The target is a bacterial DNA-deoxyinosine glycosylase: MAEPLRSFAPLLPPGTPSPNSARILVLGSMPGRTSLDAQQYYAHPRNAFWPIVAAHCGIDPASDYPTRVQAVLDAGIALWDVLAQCRRPGSLDSAIELAEAQPNAIAELLDAHPTITRVCCNGAEAARLYRRFGLPGAPRVELIQLPSTSPAHAGMPLAEKMRRWHAALV

The starting minibinder: DKDEEIKKEFLYEAEELVKYFGELLSKEKDEKEYEKYARAFIWILEGLTSVYISKLNGESDED

Every structure and binding outcome described here is a computational prediction, not a measurement.

## Trial 1: E16G+W43Y+D63Q

The starting design, our current lead, receives E16G+W43Y+D63Q. Binder W43, on helix 2, rests against target G58, I59, D60 and P61. Binder E16 (helix 1) only grazes target P157 and A159, and D63 (tail loop) grazes target R33 and H44.

Honestly, the mutant looks like a large predicted step backward. No reliable complex emerges, and the blame cannot be assigned to any one mutation.

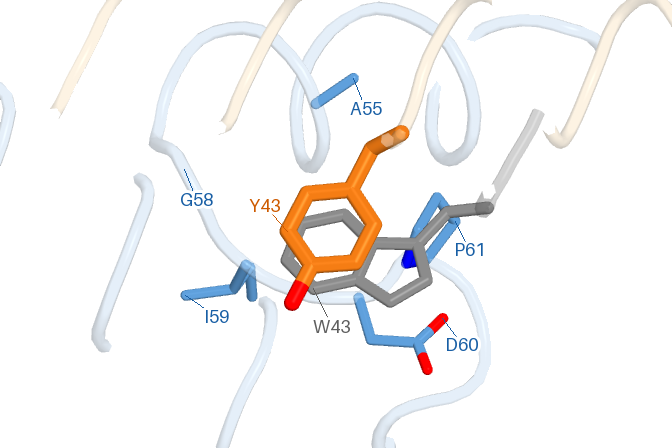
Binder W43Y near target A55 and G58–P61, with the old side chain gray, the new one orange and target residues blue. Only one of the repeated predictions is pictured each time, with dashes for its possible hydrogen bonds; the text counts only contacts that most of the models share.

## Trial 2: V51I

Binder V51, on helix 2, leans on target R46. Taken on its own, V51I is predicted to disfavor binding. Isoleucine still meets R46, and contacts appear elsewhere, including a hydrogen bond from binder D63 to target T34, so the contacts do not explain the decline.

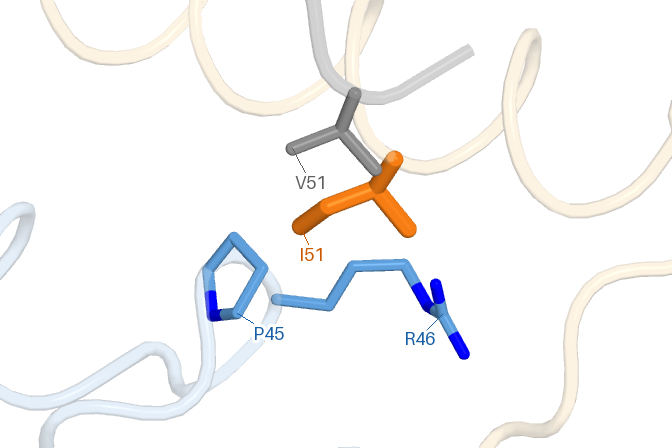
Binder V51I beside target P45 and R46.

## Trial 3: L17F+I44Y+D63Y

Aromatic rings replace three binder residues: L17 (helix 1), touching target L158 and A159; I44 (helix 2), touching target P51 and M162; and the lightly engaged D63.

The predicted binding outlook for L17F+I44Y+D63Y is strongly negative. The binder has no dependable placement, perhaps because at least one ring crowds the interface.

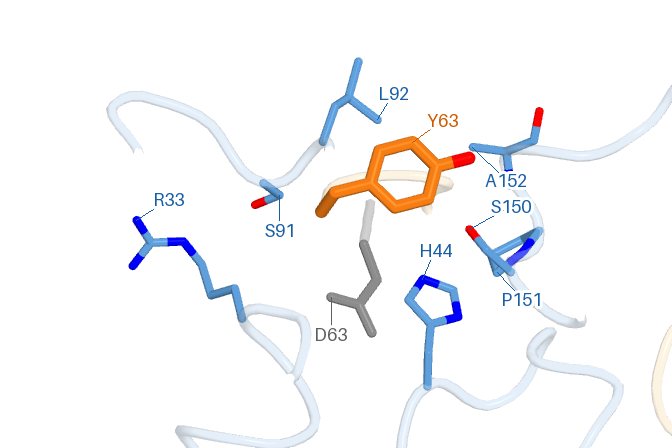
Binder D63Y near target R33, H44, S91, L92 and P151.

## Trial 4: Y20G

Binder Y20, on helix 1, lies against target M162 and R163. Honestly, the Y20G mutant looks like a major setback in the prediction. Its bound position is uncertain. Glycine removes the ring covering those long side chains and may also loosen the helix.

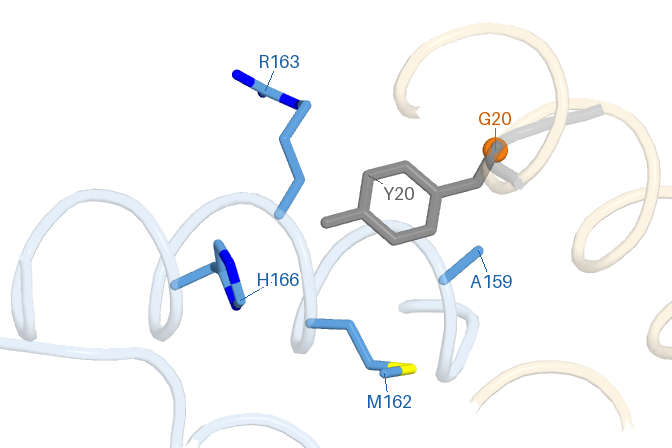
Binder Y20G, overlaid on the earlier pose, with target A159, M162, R163 and H166.

## Trial 5: V51W

A much larger residue replaces binder V51 against target R46. Taken on its own, V51W appears neutral for predicted binding, and the current lead stays. Tryptophan keeps the R46 contact, suggesting that there is room for a ring but little reward for it.

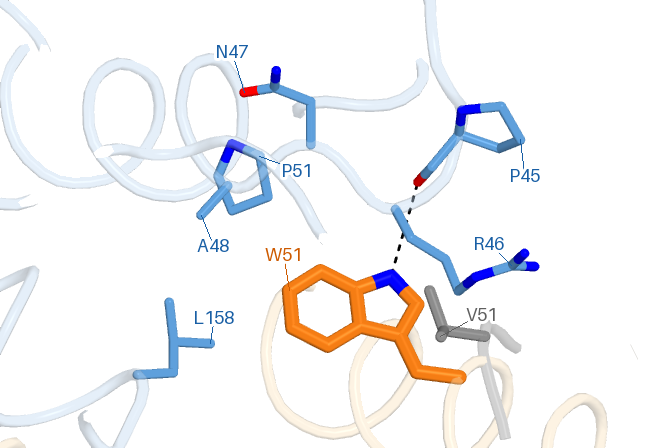
Binder V51W near target P45, R46, N47, P51 and L158.

## Trial 6: W43F

Binder W43, which spans the target's G58–P61 loop, now changes alone. The computed binding outlook for W43F is strongly negative. No convincing complex forms. Aromatic character alone seems insufficient: the site may need tryptophan's broader surface or its ring NH.

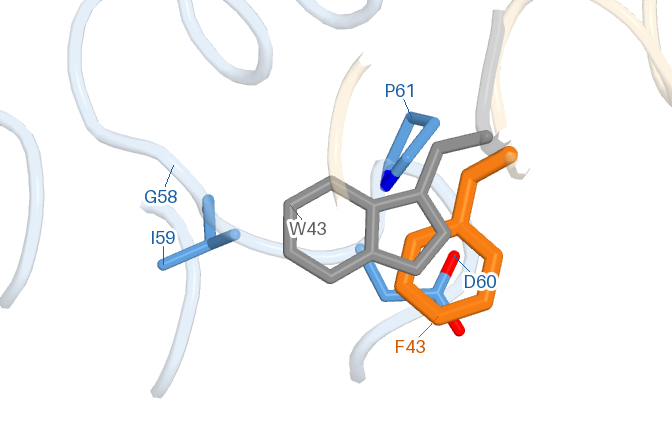
Binder W43F beside target G58, I59, D60 and P61.

## Trial 7: L17V

Binder L17 reaches L158 and A159 at the start of a target helix. Honestly, the L17V mutant looks like a step backward for predicted binding. Valine loses L158 and only brushes A159, probably because it is too short, despite being similarly hydrophobic.

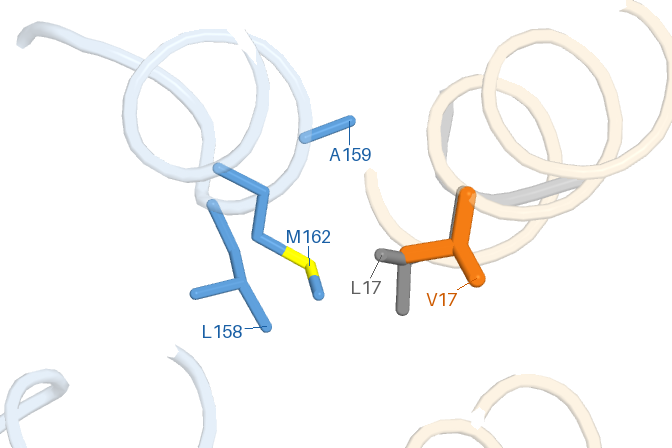
Binder L17V facing target L158, A159 and M162.

## Trial 8: I44A

Binder I44 sits against target P51 and M162. Taken on its own, I44A is predicted to favor binding, and the mutant becomes the current lead.

Alanine keeps M162 and gives up P51, so added contact is not the explanation. A small, helix-friendly side chain may let helix 2 settle more comfortably against the target.

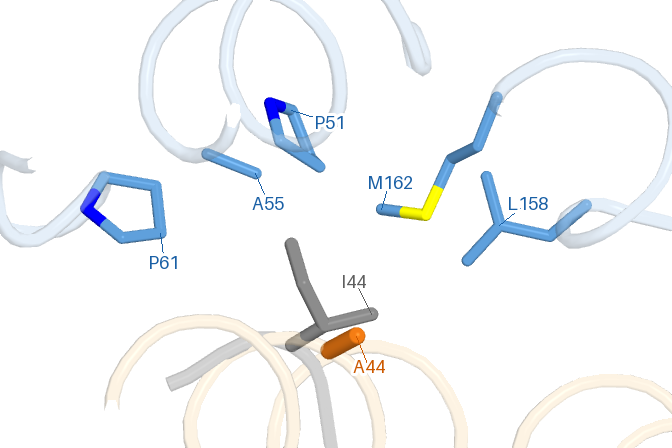
Binder I44A among target P51, A55, P61, L158 and M162.

## Trial 9: G47S

Binder G47, a turn further along helix 2, has no lasting contact with the target. The predicted binding outlook for G47S is positive, and it joins I44A in the current lead.

Serine touches target P51, while binder Y20 gains a hydrogen bond to target H166. Replacing glycine may both steady the helix and fill a small gap.

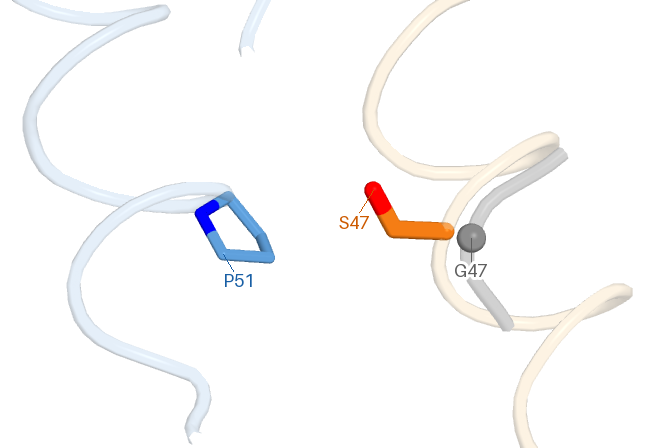
Binder G47S next to target P51.

## Trial 10: L17P

Proline replaces binder L17, opposite target L158 and A159. Honestly, the L17P mutant looks like a severe loss in modelled binding. The prediction finds no trustworthy arrangement. Proline lacks leucine's reach and cannot donate a backbone hydrogen bond, so it probably distorts helix 1 as well.

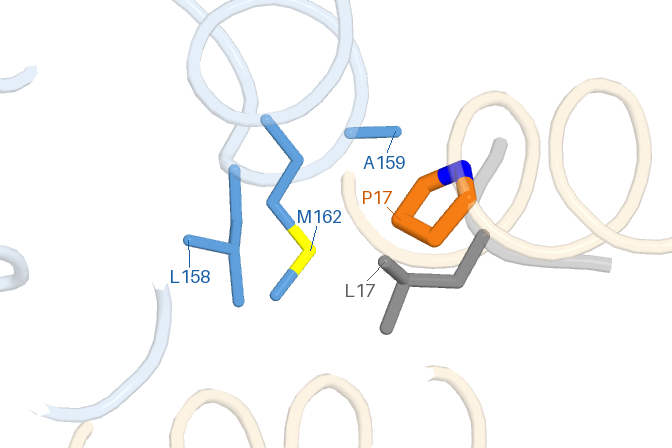
Binder L17P, overlaid on the earlier pose, with target L158, A159 and M162.

## Trial 11: Y20V

Binder Y20 now covers target M162 and R163 and hydrogen-bonds to H166. Taken on its own, Y20V is predicted to disfavor binding sharply. Valine reaches only target A159, and binder L17 loses target L158. As with glycine, the missing ring is the likely problem.

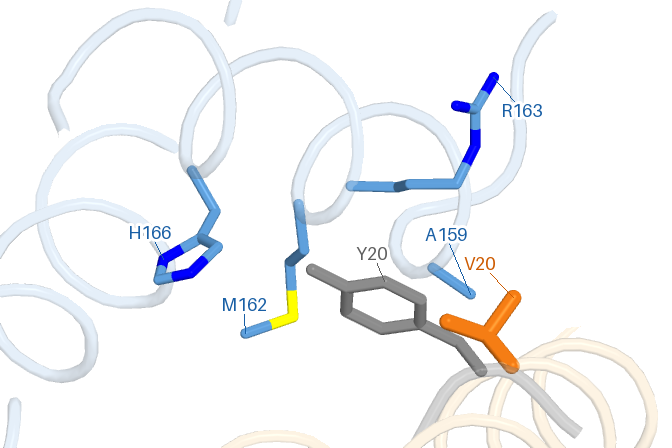
Binder Y20V near target A159, M162, R163 and H166.

## Trial 12: L24P

Binder L24 lies late in helix 1, without a regular partner on the target. The predicted binding outlook for L24P is neutral, and it is not kept.

Proline also stays clear of the target, though binder R39 picks up target P61. Lying outside the contact patch may make this position more forgiving than position 17.

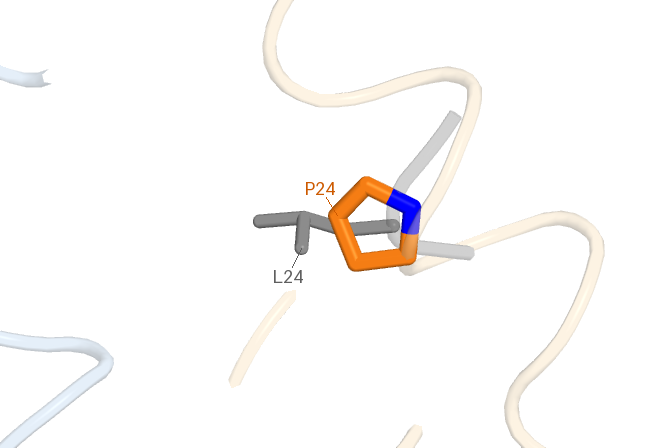
Binder L24P, with the old binder overlaid on the new pose and no target residue close enough to draw.

## Trial 13: Y20E

An acidic side chain replaces binder Y20 beside target M162, R163 and H166. Honestly, the Y20E mutant looks like a big predicted step backward. No credible bound position remains. Glutamate could in principle pair with R163, but charge apparently cannot replace tyrosine's broad ring.

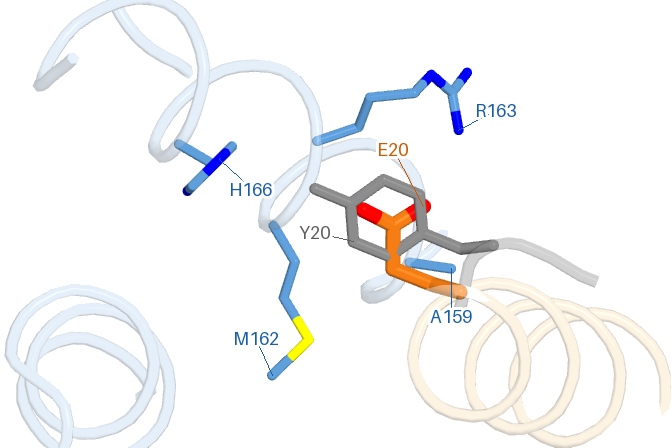
Binder Y20E facing target A159, M162, R163 and H166.

## Trial 14: E13N+A40I+D61L

Binder E13, on helix 1, touches target P157 and hydrogen-bonds to the L158 backbone. Binder A40, on helix 2, just brushes target A55. In the tail, binder D61 forms a salt bridge with target R46 and touches P151.

Taken as a set, E13N+A40I+D61L is predicted to favor binding, and all three mutations enter the current lead.

N13 preserves the glutamate's contacts. I40 nestles among target A54, A55, G58, I59 and P61, while L61 gives up the salt bridge and lies on target P151 and A152. Binder L17, Y20 and F21 gain target M162, A159 and A55, respectively. In exchange, Y20 loses its hydrogen bond, and binder W43 leaves target I59 and D60. Better hydrophobic filling plausibly outweighs these losses, but no single mutation can take the credit.

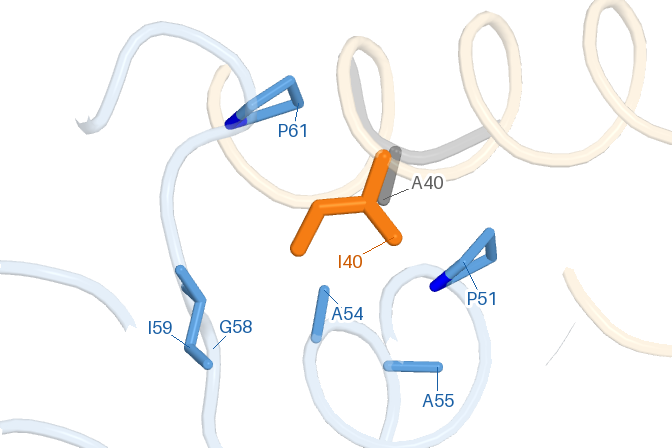
Binder A40I, with the old binder overlaid on the new pose, among target P51, A54, A55, G58, I59 and P61.

## Trial 15: F21W

Binder F21, on helix 1, bridges target A55 and M162. The modelled binding outlook for F21W is strongly negative. The binder can no longer be placed reliably, suggesting that the larger ring does not fit between these two target helices.

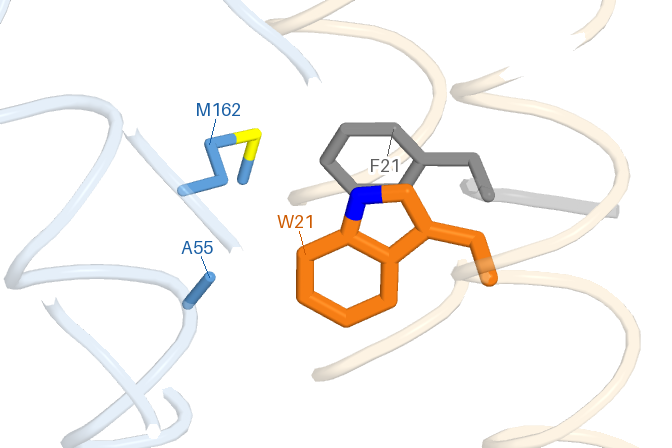
Binder F21W beside target A55 and M162.

## Trial 16: Y20V+R39N+V51W

Binder Y20 covers target A159, M162 and R163, and binder V51 meets target R46. Binder R39, on helix 2, forms a salt bridge with target D60 and touches P61.

Honestly, the Y20V+R39N+V51W mutant looks far worse in the prediction, which yields no clear complex. Y20V was damaging alone and V51W neutral, so losing tyrosine is a likely cause. The cost of removing R39's charge is not isolated.

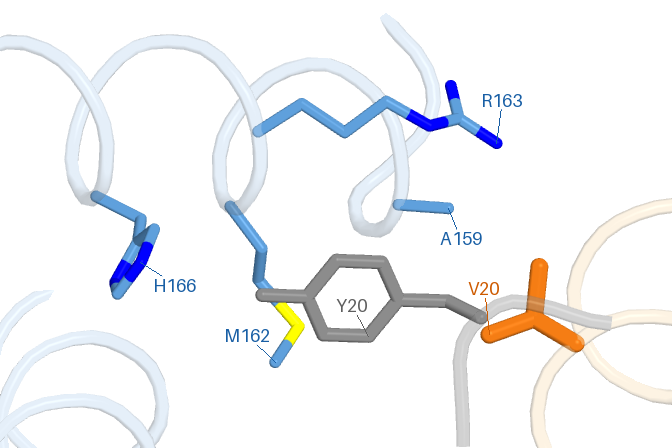
Binder Y20V with target A159, M162, R163 and H166.

## Trial 17: E62L

Binder E62, in the tail, lies along target G90, S91 and L92, hydrogen-bonding to the S91 backbone. Taken on its own, E62L is predicted to be binding-neutral, so the current lead keeps glutamate. Leucine merely skims target A152, which suggests that the lost contacts contribute little.

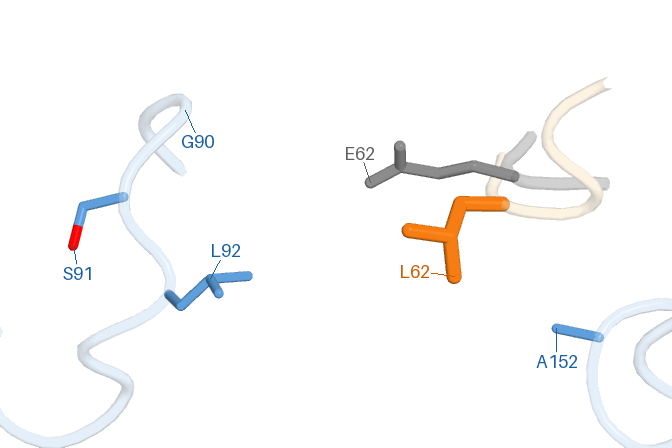
Binder E62L near target G90, S91, L92 and A152.

## Trial 18: V51S

A small polar residue replaces binder V51 against target R46. The predicted binding outlook for V51S is strongly negative.

Serine hardly reaches R46. Binder F21, Y37 and I40 lose target A55, G58 and I59, respectively, although binder S54 gains R46 and binder E62 hydrogen-bonds to target T34. Nonpolar cover for the arginine may help seat the binder, though isoleucine's result suggests that hydrophobicity alone is not enough.

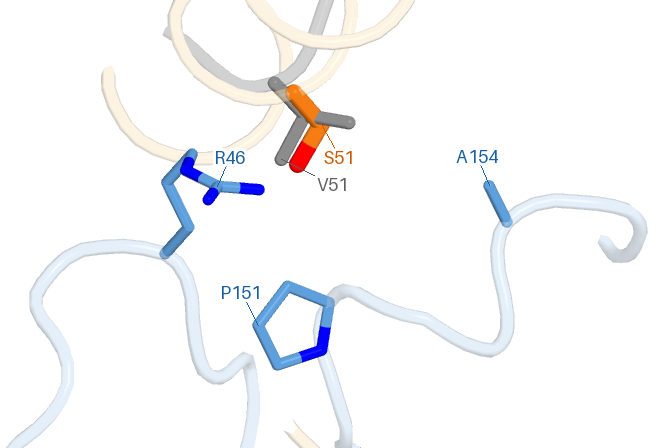
Binder V51S near target R46, P151 and A154.

## What the predictions favor

The best design comes from trial 14, carries E13N+A40I+I44A+G47S+D61L, and is predicted to bind far better than the start, with a confidently modelled interface: DKDEEIKKEFLYNAEELVKYFGELLSKEKDEKEYEKYARIFIWALESLTSVYISKLNGESLED

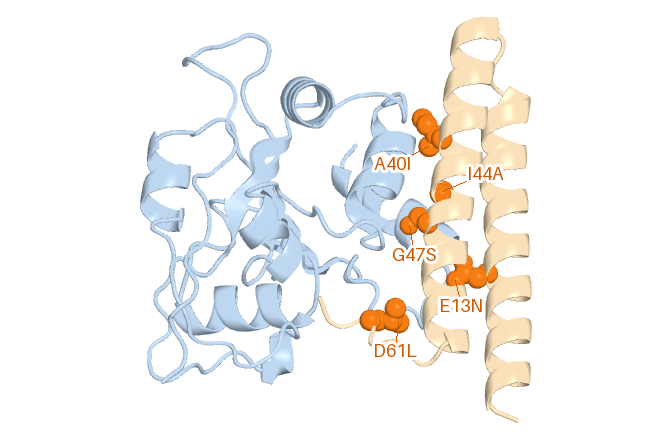
The final complex, with the target pale blue, the binder pale orange and side chains changed from the start as orange spheres.

Along the target's P157–R163 stretch, the predictions favor a binder helix offering leucine's reach at 17, tyrosine's ring at 20 and phenylalanine rather than tryptophan at 21. Binder Y12 and N13 cover target P157, with N13 also hydrogen-bonding to the L158 backbone.

Across the target's W50–P61 surface, they favor a mix of sizes on helix 2: tryptophan at 43, a small alanine at 44 and serine at 47, although serine's contact does not persist in the final model. Isoleucine at 40 fits here too, but is tested only in combination. Binder R39 pairs with target D60, while binder S50 and V51 give target R46 a hydrogen bond and nonpolar cover. In the tail, binder L61 meets target P151 and A152, and position 62 seems permissive.

The predictions argue against shrinking binder positions 17, 20 or 43, placing proline at 17, and using serine or isoleucine at 51. Overall, they reward side chains that fit their site more consistently than added bulk or extra contacts.